The target is the DUF4354 domain-containing protein from Devosia chinhatensis.

Target sequence: MAALAAFTTLAVATPALANDDIAIIATERANGSMALGDTIAYSKSFDIALTNTVDEPVALEDLCLVAVTAEGDTFVLDTVDESLTTGMIEPGAALNGIAVFSSDSITVHTASAVRAGSDC

Starting binder sequence: NRIKVRIFDENKLVSSFYVYPYNDKFLRIESEDGKYFMRKKTLGKQLEEALEEGKDVTFIIQN

Predicted structure:
């Protein structure tokens, strides 16, 4: 039965489930850059799917999305669909929206996953 | 109270949206394609300052 336990562990250990109650699936959408006076801001956007994995409604206002690279660099959320941050997500329901992450480093373009964080 | 933000790529307007006050952490954004919240850091801090002054903002995409 080690194979079944390994499958369960693998599914839970993926970046899509960093918070026990909400699964996060992020699909890369676009890279961007924008002049801000004398500096350039770089951005990375994702299509986000949130799924409530428990038997009760889960509040979204405390969910903290963080973009991560394969090397472990992290980037703060800049802009997010209103629907991903307000209200509740019902048991078994899913929500979809766009999240944008920004940095003064072009390295944000290499972010490939999104997880729940603690510092928003 | 709101301001308008326009984003250009090679002299072509590619996006525009309105910015409204919301709470301590976020500004509220309304565009044709949806409603969003933007953090008051870096870009969001600049837009908050513009909002307080009632000044529309223009950005240029860098490629």
């Amino acid at each position: 039965m080690a194979a079944l336990a390994a499958f369960t562990t693998l599914a839970v250990a993926t970046p899509a489930l960093a918070n026990d109650d909400i699964a996060i699936i992020a699909t890369e959408r676009a890279n961007g850059s924008m002049a801000l006076g004398d500096t350039i801001a770089y951005s990375k956007s994702f299509d986000i799917a949130l799924t409530n994995t428990v038997d009760e409604p889960v509040a979204l206002e405390d969910l903290c999305l963080v973009a991560v690279t394969a090397e472990g660099d992290t980037f703060v959320l800049d802009t997010v669909d209103e629907s991903l941050t307000t209200g509740m997500i019902e048991p078994g329901a899913a929500l979809n929206g766009i999240a944008v992450f920004s940095s003064d480093s072009i390295t944000v373009h290499t972010a490939s996953a999104v997880r729940a964080g603690s510092d928003c | 109270n709101r301001i308008k933000v326009r984003i250009f790529d090679e002299n072509k307007l590619v996006s525009s949206f309105y910015v409204y006050p919301y709470n301590d952490k976020f500004l509220r954004i309304e565009s044709e394609d949806g409603k969003y919240f933007m953090r008051k850091k870096t870009l969001g801090k600049q837009l908050e300052e513009a909002l307080e002054e009632g000044k529309d903002v223009t950005f240029i995409i860098q490629n």

Structures and outcomes alike are computed, not measured: each judgement of binding comes from a predicted model of the complex and how favorable its interface looks.

Round 1. The baseline is the starting binder, and the substitutions are R39Y and F59Y. I'm deciding whether to order this variant. Does it bind the target better or worse than the baseline?

Result: Neither; predicted binding is about the same, and the baseline stays. In a binder loop, Tyr39 keeps Arg39's contacts with the target's Leu77 and Cys120 and its backbone pairing with Asp78. On a binder strand, Tyr59 still covers target Met34 and Leu36, as Phe59 did. Probably another large aromatic ring serves well enough at 59.

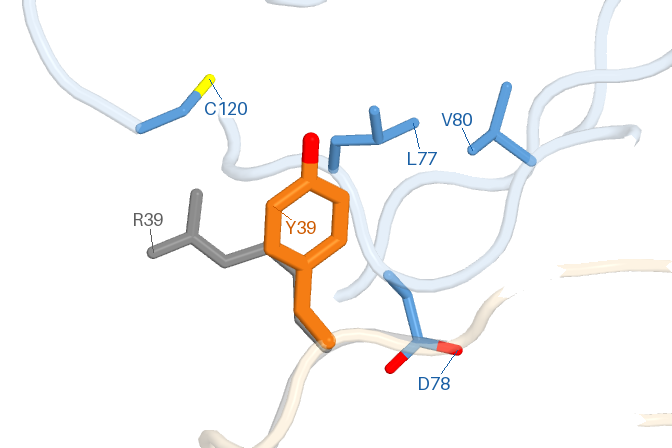
Close-up of R39Y, with the old side chain gray, the new one orange, and the target's Leu77, Asp78, Val80 and Cys120 blue. Throughout, dashed lines are the polar contacts of just the one model drawn; the text goes by what most predictions agree on, which may be fewer bonds.

Round 2. Kindly let me know what you would expect Y36H and Q62F, made together, to do to the strength of binding, if anything.

Result: Probably weaken it, so the baseline stays. On a binder strand, Tyr36 lies against target Thr79, Val80 and Asp81; His36 reaches only Thr79. Near the binder's end, Gln62 pairs through its backbone with Ser33 and touches Ala35 and Ile40, while Phe62 holds nothing steadily. The binder also shifts on the target. The smaller ring at 36 may cover too little, but the two substitutions can't be separated.

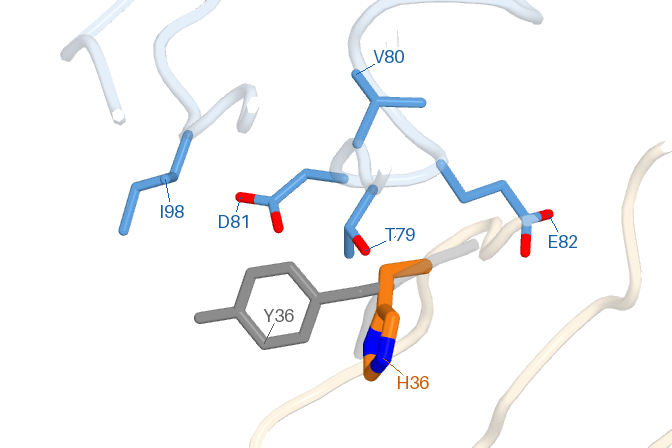
Close-up of Y36H beside the target's Thr79, Val80, Asp81, Glu82 and Ile98.

Round 3. Should the pair K25R and R28Y be avoided?

Result: Not necessarily; it's predicted to be neutral, and the baseline stays. Arg25, in a binder loop, keeps the hydrogen bond that Lys25 makes to the backbone of target Cys120, plausibly because both side chains are positively charged donors. At 28, on a strand, arginine and tyrosine alike make only marginal contact with target Glu82.

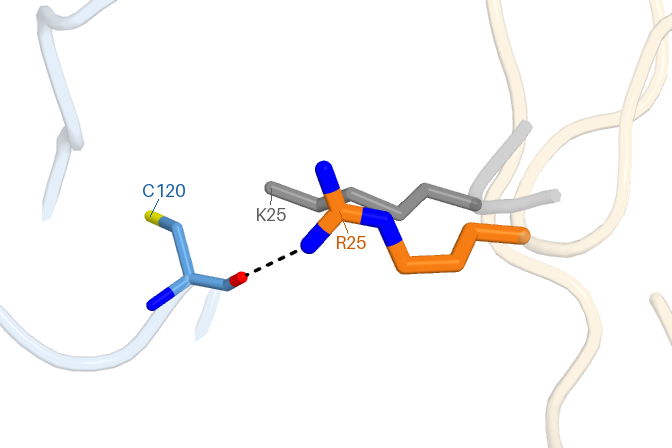
Close-up of K25R beside the target's Cys120.

Round 4. Answer with up, down, or flat: how does the variant carrying L43I and I60R affect binding?

Result: Up, on the prediction, and both substitutions enter the baseline. On the binder's helix, Leu43 touches target Leu36; Ile43 touches Leu36 and Ala41. Arg60, on a strand, keeps Ile60's backbone pairing with target Ala35. Isoleucine probably suits this non-polar patch, though the gain can't be divided between the two.

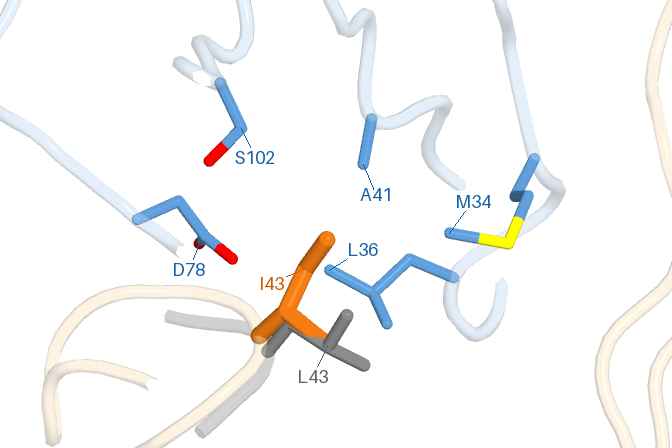
Close-up of L43I beside the target's Met34, Leu36, Ala41, Asp78 and Ser102.

Round 5. Which direction does binding move with Y22F?

Result: Nowhere; it's predicted to stay flat, and the baseline is unchanged. Residue 22 sits in a binder loop and has no steady contact with the target as either tyrosine or phenylalanine. Losing one hydroxyl group there probably matters little.

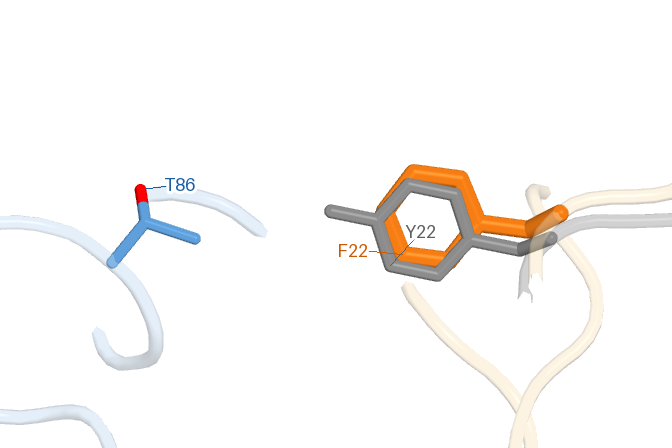
Close-up of Y22F beside the target's Thr86.

Round 6. I'm deciding whether to order the variant with M38Y and I43H. Does it bind the target better or worse than the baseline?

Result: Much worse; predicted binding drops sharply, and the baseline stays. Tyr38, on a strand, gains contacts with target Glu82, Thr85 and Thr86 where Met38 had almost none. His43 leaves Leu36 and Ala41 for Val76 and Asp78, hydrogen-bonding to Ser102 and to the backbone of Leu77. The binder shifts, and the new contacts don't rescue it. Polar histidine may suit the non-polar patch poorly, but Tyr38 could share the blame.

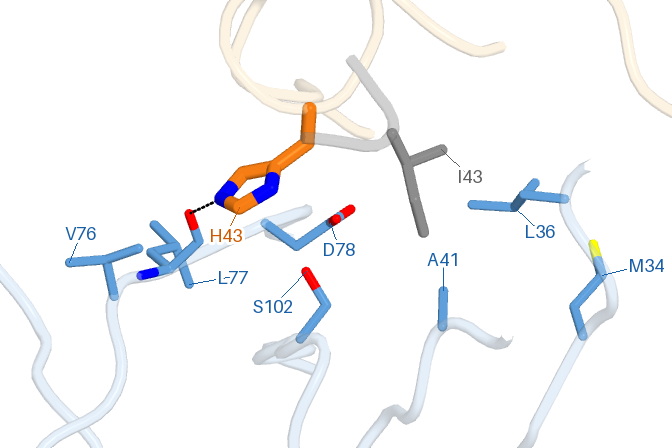
Close-up of I43H beside the target's Met34, Leu36, Ala41, Val76, Leu77, Asp78 and Ser102.

Round 7. Kindly let me know what you would expect T42L to do to the strength of binding, if anything.

Result: Probably strengthen it, and Leu42 joins the baseline. In the loop just before the helix, Thr42 has no steady contact. Leu42 reaches target Leu36, Ala41, Ser102 and Ser103. This substitution stands alone, so the predicted gain belongs to it, probably because a larger non-polar side chain covers more of that surface.

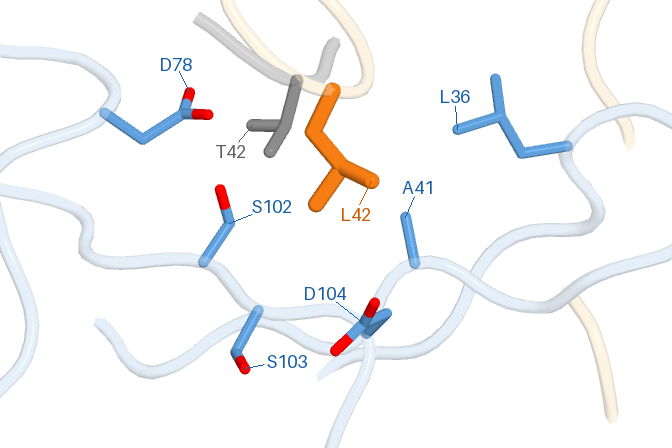
Close-up of T42L beside the target's Leu36, Ala41, Asp78, Ser102, Ser103 and Asp104.

Round 8. Should the pair Q46V and F59L be avoided?

Result: Not necessarily; the prediction is neutral, and the baseline stays. Val46, on the helix, keeps Gln46's contact with target Leu36. Leu59 also keeps Leu36 but gives up Met34. Since both replacements are non-polar, they probably still suit Leu36, though any small opposing effects would be hidden.

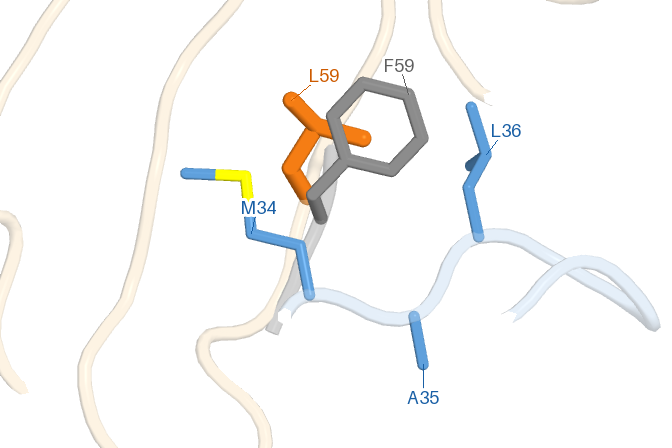
Close-up of F59L beside the target's Met34, Ala35 and Leu36.

Round 9. Answer with up, down, or flat: how does the L42I variant affect binding?

Result: Flat, as predicted, so leucine stays in the baseline. Ile42 holds on to target Ser102 and Ser103 but loses Leu36 and Ala41. Those losses might have been expected to cost something, and the contacts don't explain why they don't.

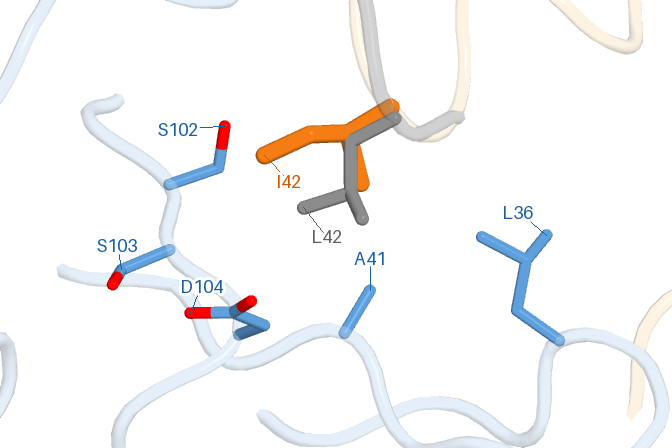
Close-up of L42I beside the target's Leu36, Ala41, Ser102, Ser103 and Asp104.

Round 10. Which direction does binding move with L42T and I61L together?

Result: Downward, and by a large predicted margin; the baseline stays. Thr42 only grazes target Leu36, giving up Ala41, Ser102 and Ser103. Residue 61 has marginal contact with Ser33 and Met34 as either isoleucine or leucine. Arg60 also loses its backbone pairing with Ala35. The shorter, more polar threonine is the likelier cause, in keeping with Round 7, but the pair doesn't prove it.

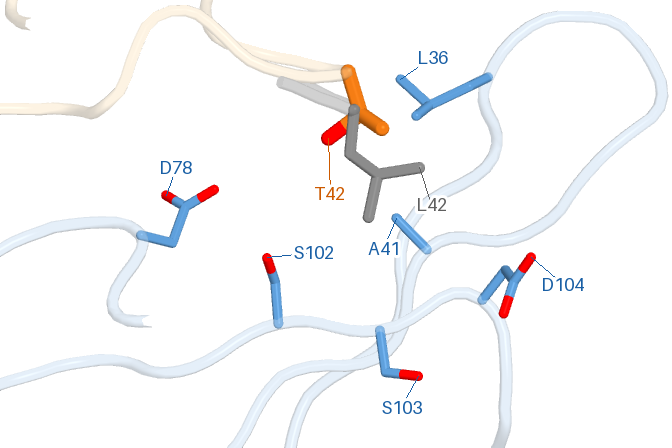
Close-up of L42T beside the target's Leu36, Ala41, Asp78, Ser102, Ser103 and Asp104.

Round 11. I'm deciding whether to order the variant with F37L and F59I. Does it bind the target better or worse than the baseline?

Result: Much worse; binding is predicted to fall steeply, and the baseline stays. On its strand, Phe37 pairs through its backbone with target Val80 and touches Glu82 and Thr86. Leu37 loses all of that and lies against Thr79 and Asp81. Ile59 barely meets Leu36 and no longer covers Met34. The binder shifts, and Lys35 loses its backbone pairing with Glu82. The broken strand pairing probably hurts, whichever substitution starts it.

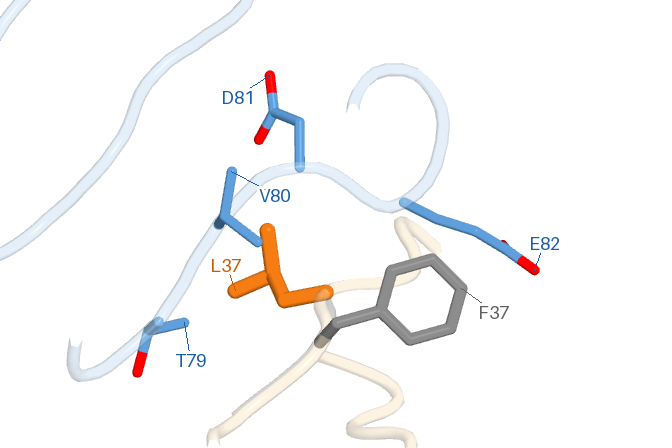
Close-up of F37L, with the old binder laid onto the new pose, beside the target's Thr79, Val80, Asp81 and Glu82.

Round 12. Kindly let me know what you would expect F37V and R39K, made together, to do to the strength of binding, if anything.

Result: Probably strengthen it, and both enter the baseline. Val37 keeps the backbone pairing with target Val80 and the contact with Glu82, losing only Thr86. Lys39 keeps its pairing and contact with Asp78, gives up Val76, and gains a hydrogen bond to the backbone of Cys120. Lys39's positive charge probably suits the neighborhood of Asp78, but so did arginine's, and the credit can't be split.

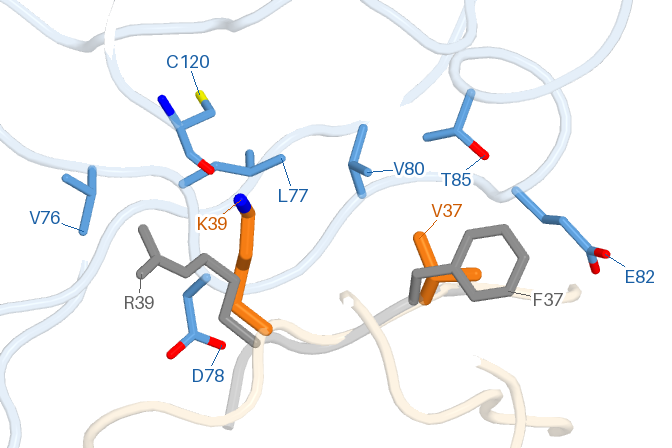
Close-up of F37V and R39K beside the target's Val76, Leu77, Asp78, Val80, Glu82, Thr85 and Cys120.

Round 13. Should the pair I43M and F59Y be avoided?

Result: Yes; predicted binding drops a long way, and the baseline stays. Ile43 covers target Met34 and Ala41, and Phe59 covers Met34 and Leu36; Met43 and Tyr59 hold none of these steadily. Leu42 also leaves Leu36, Ala41 and Ser102. Uncovering so much non-polar surface is probably costly. F59Y was neutral alongside R39Y in Round 1, so tyrosine at 59 isn't clearly to blame.

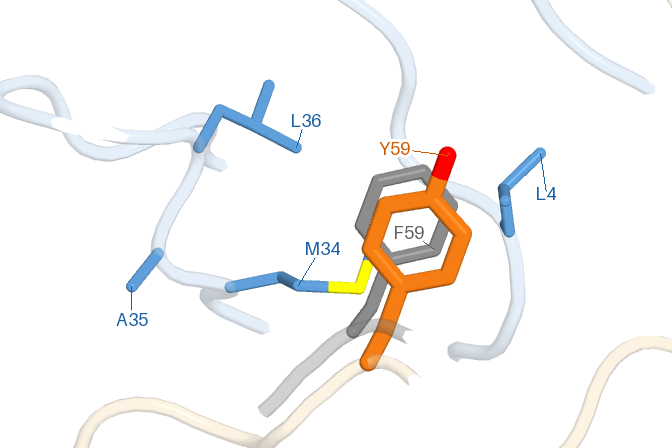
Close-up of F59Y beside the target's Leu4, Met34, Ala35 and Leu36.

Round 14. Answer with up, down, or flat: how does the variant with Y36R and L42I affect binding?

Result: Down, and far down, on the prediction; the baseline stays. Arg36 forms a salt bridge with target Asp81 but loses Thr79 and Val80. Ile42 has no steady contact, the binder shifts, and the backbone pairings of Lys35 and Lys39 are lost. L42I alone was neutral in Round 9, on an earlier baseline, so suspicion leans toward Y36R: one charge pair probably doesn't replace the tyrosine's broad contact.

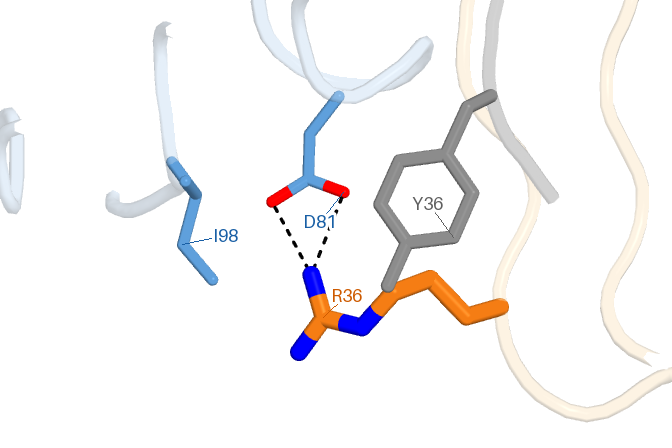
Close-up of Y36R, with the old binder laid onto the new pose, beside the target's Asp81 and Ile98.

Round 15. Which direction does binding move with K35R and K39E together?

Result: Nowhere; it's predicted to stay flat, and the baseline is unchanged. Arg35, on a strand, keeps Lys35's backbone pairing with target Glu82 and adds a salt bridge to it. Glu39 keeps the pairing and contact with Asp78 but loses the hydrogen bond to Cys120. Opposite charges at 35 may offset like charges at 39, though that is only a guess.

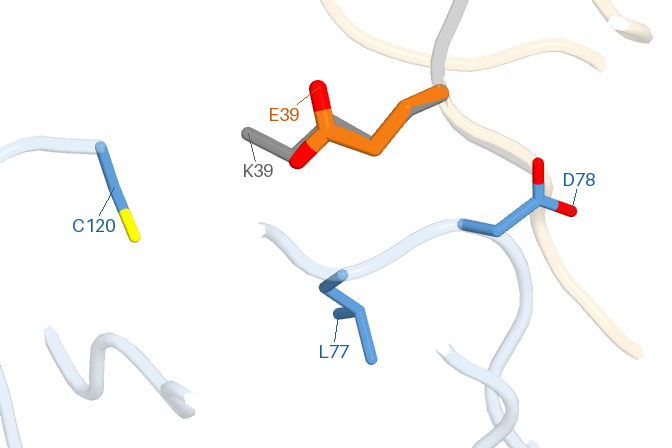
Close-up of K39E beside the target's Leu77, Asp78 and Cys120.

Round 16. I'm deciding whether to order the variant with I7L and K35Y. Does it bind the target better or worse than the baseline?

Result: Neither; the prediction is about the same, and the baseline stays. Leu7, on the first strand, still touches target Met34, as a similar non-polar side chain might. Tyr35 keeps the backbone pairing with Glu82 and also lies against it.

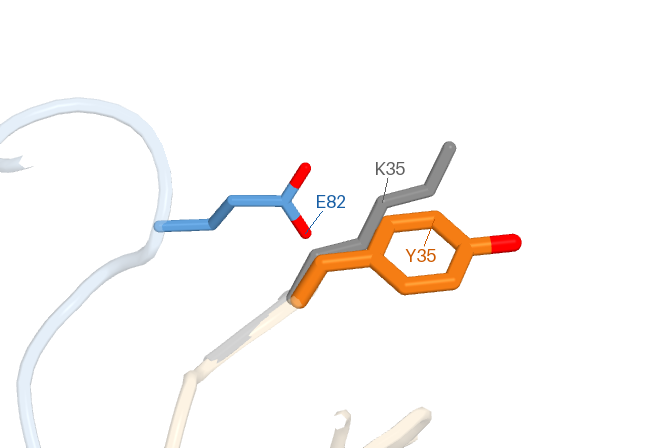
Close-up of K35Y beside the target's Glu82.

Round 17. Kindly let me know what you would expect K35N to do to the strength of binding, if anything.

Result: Probably nothing, so the baseline stays. Asn35 keeps the backbone pairing with target Glu82. The binder's Arg28 now forms a salt bridge with Glu82, which may make up for the lost lysine charge.

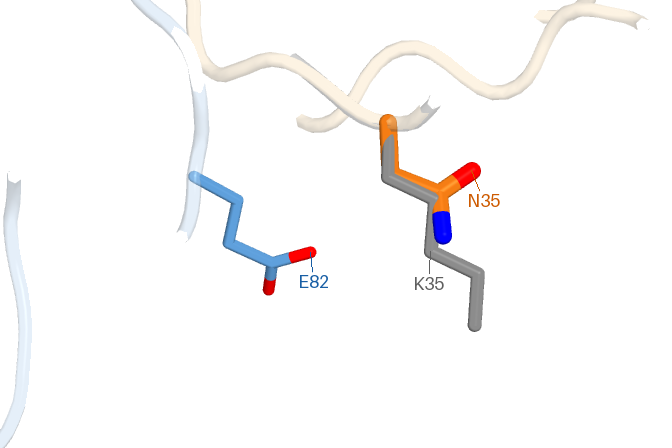
Close-up of K35N, with the old binder laid onto the new pose, beside the target's Glu82.

Round 18. Should Q62V be avoided?

Result: Not necessarily; it's predicted to be neutral, and the baseline stays. Val62 keeps the backbone pairing with target Ser33 and the contacts with Ser33, Met34 and Ile40, and adds Ala35. The extra non-polar contact brings no visible gain, and the contacts don't say why.

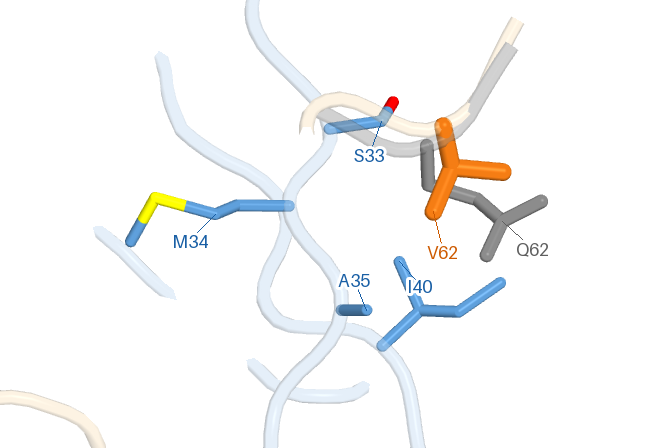
Close-up of Q62V beside the target's Ser33, Met34, Ala35 and Ile40.

The best design is therefore the baseline set in Round 12: the starting binder with F37V, R39K, T42L, L43I and I60R. Its binding is predicted to be far better than the starting binder's.

Final binder sequence: NRIKVRIFDENKLVSSFYVYPYNDKFLRIESEDGKYVMKKKLIGKQLEEALEEGKDVTFRIQN

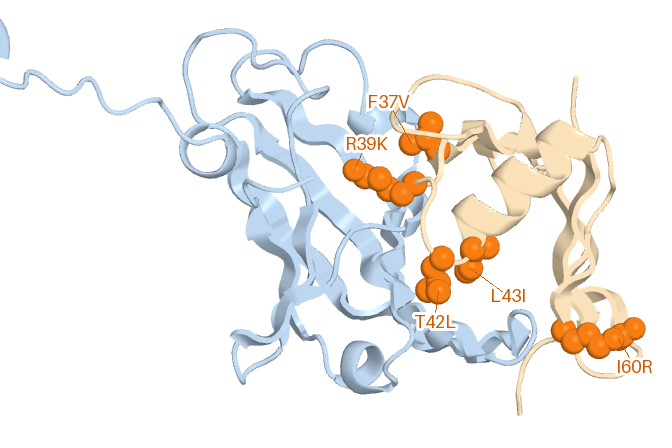
The whole final complex, with the target pale blue, the binder pale orange, and the side chains that differ from the start shown as orange spheres.

What does this target want from a binder? The predictions favor non-polar side chains over its patch of Met34, Leu36 and Ala41. Position 42 gives the clearest lesson: leucine beats threonine on its own, and isoleucine matches leucine. At 43, isoleucine looks good, while histidine and methionine each appear in much weaker pairs. At 59, phenylalanine is the safe choice; leucine and tyrosine have each passed in a neutral pair, but tyrosine and isoleucine also appear in poor ones.

Along target residues 78 to 82, the predictions favor keeping the backbone pairing of binder positions 35, 37 and 39. Tyrosine at 36 is worth keeping, since histidine and arginine both come with losses, though never alone. Valine suits 37 better than leucine seems to, again judged from pairs. Position 35 tolerates lysine, arginine, tyrosine or asparagine, and 39 is similarly forgiving, with lysine in the best design. At 62, glutamine and valine serve equally, while phenylalanine appears only in a weaker pair.

Avoid polar replacements at 42, and be wary of any change that shifts the binder: new hydrogen bonds or salt bridges didn't rescue the variants that moved.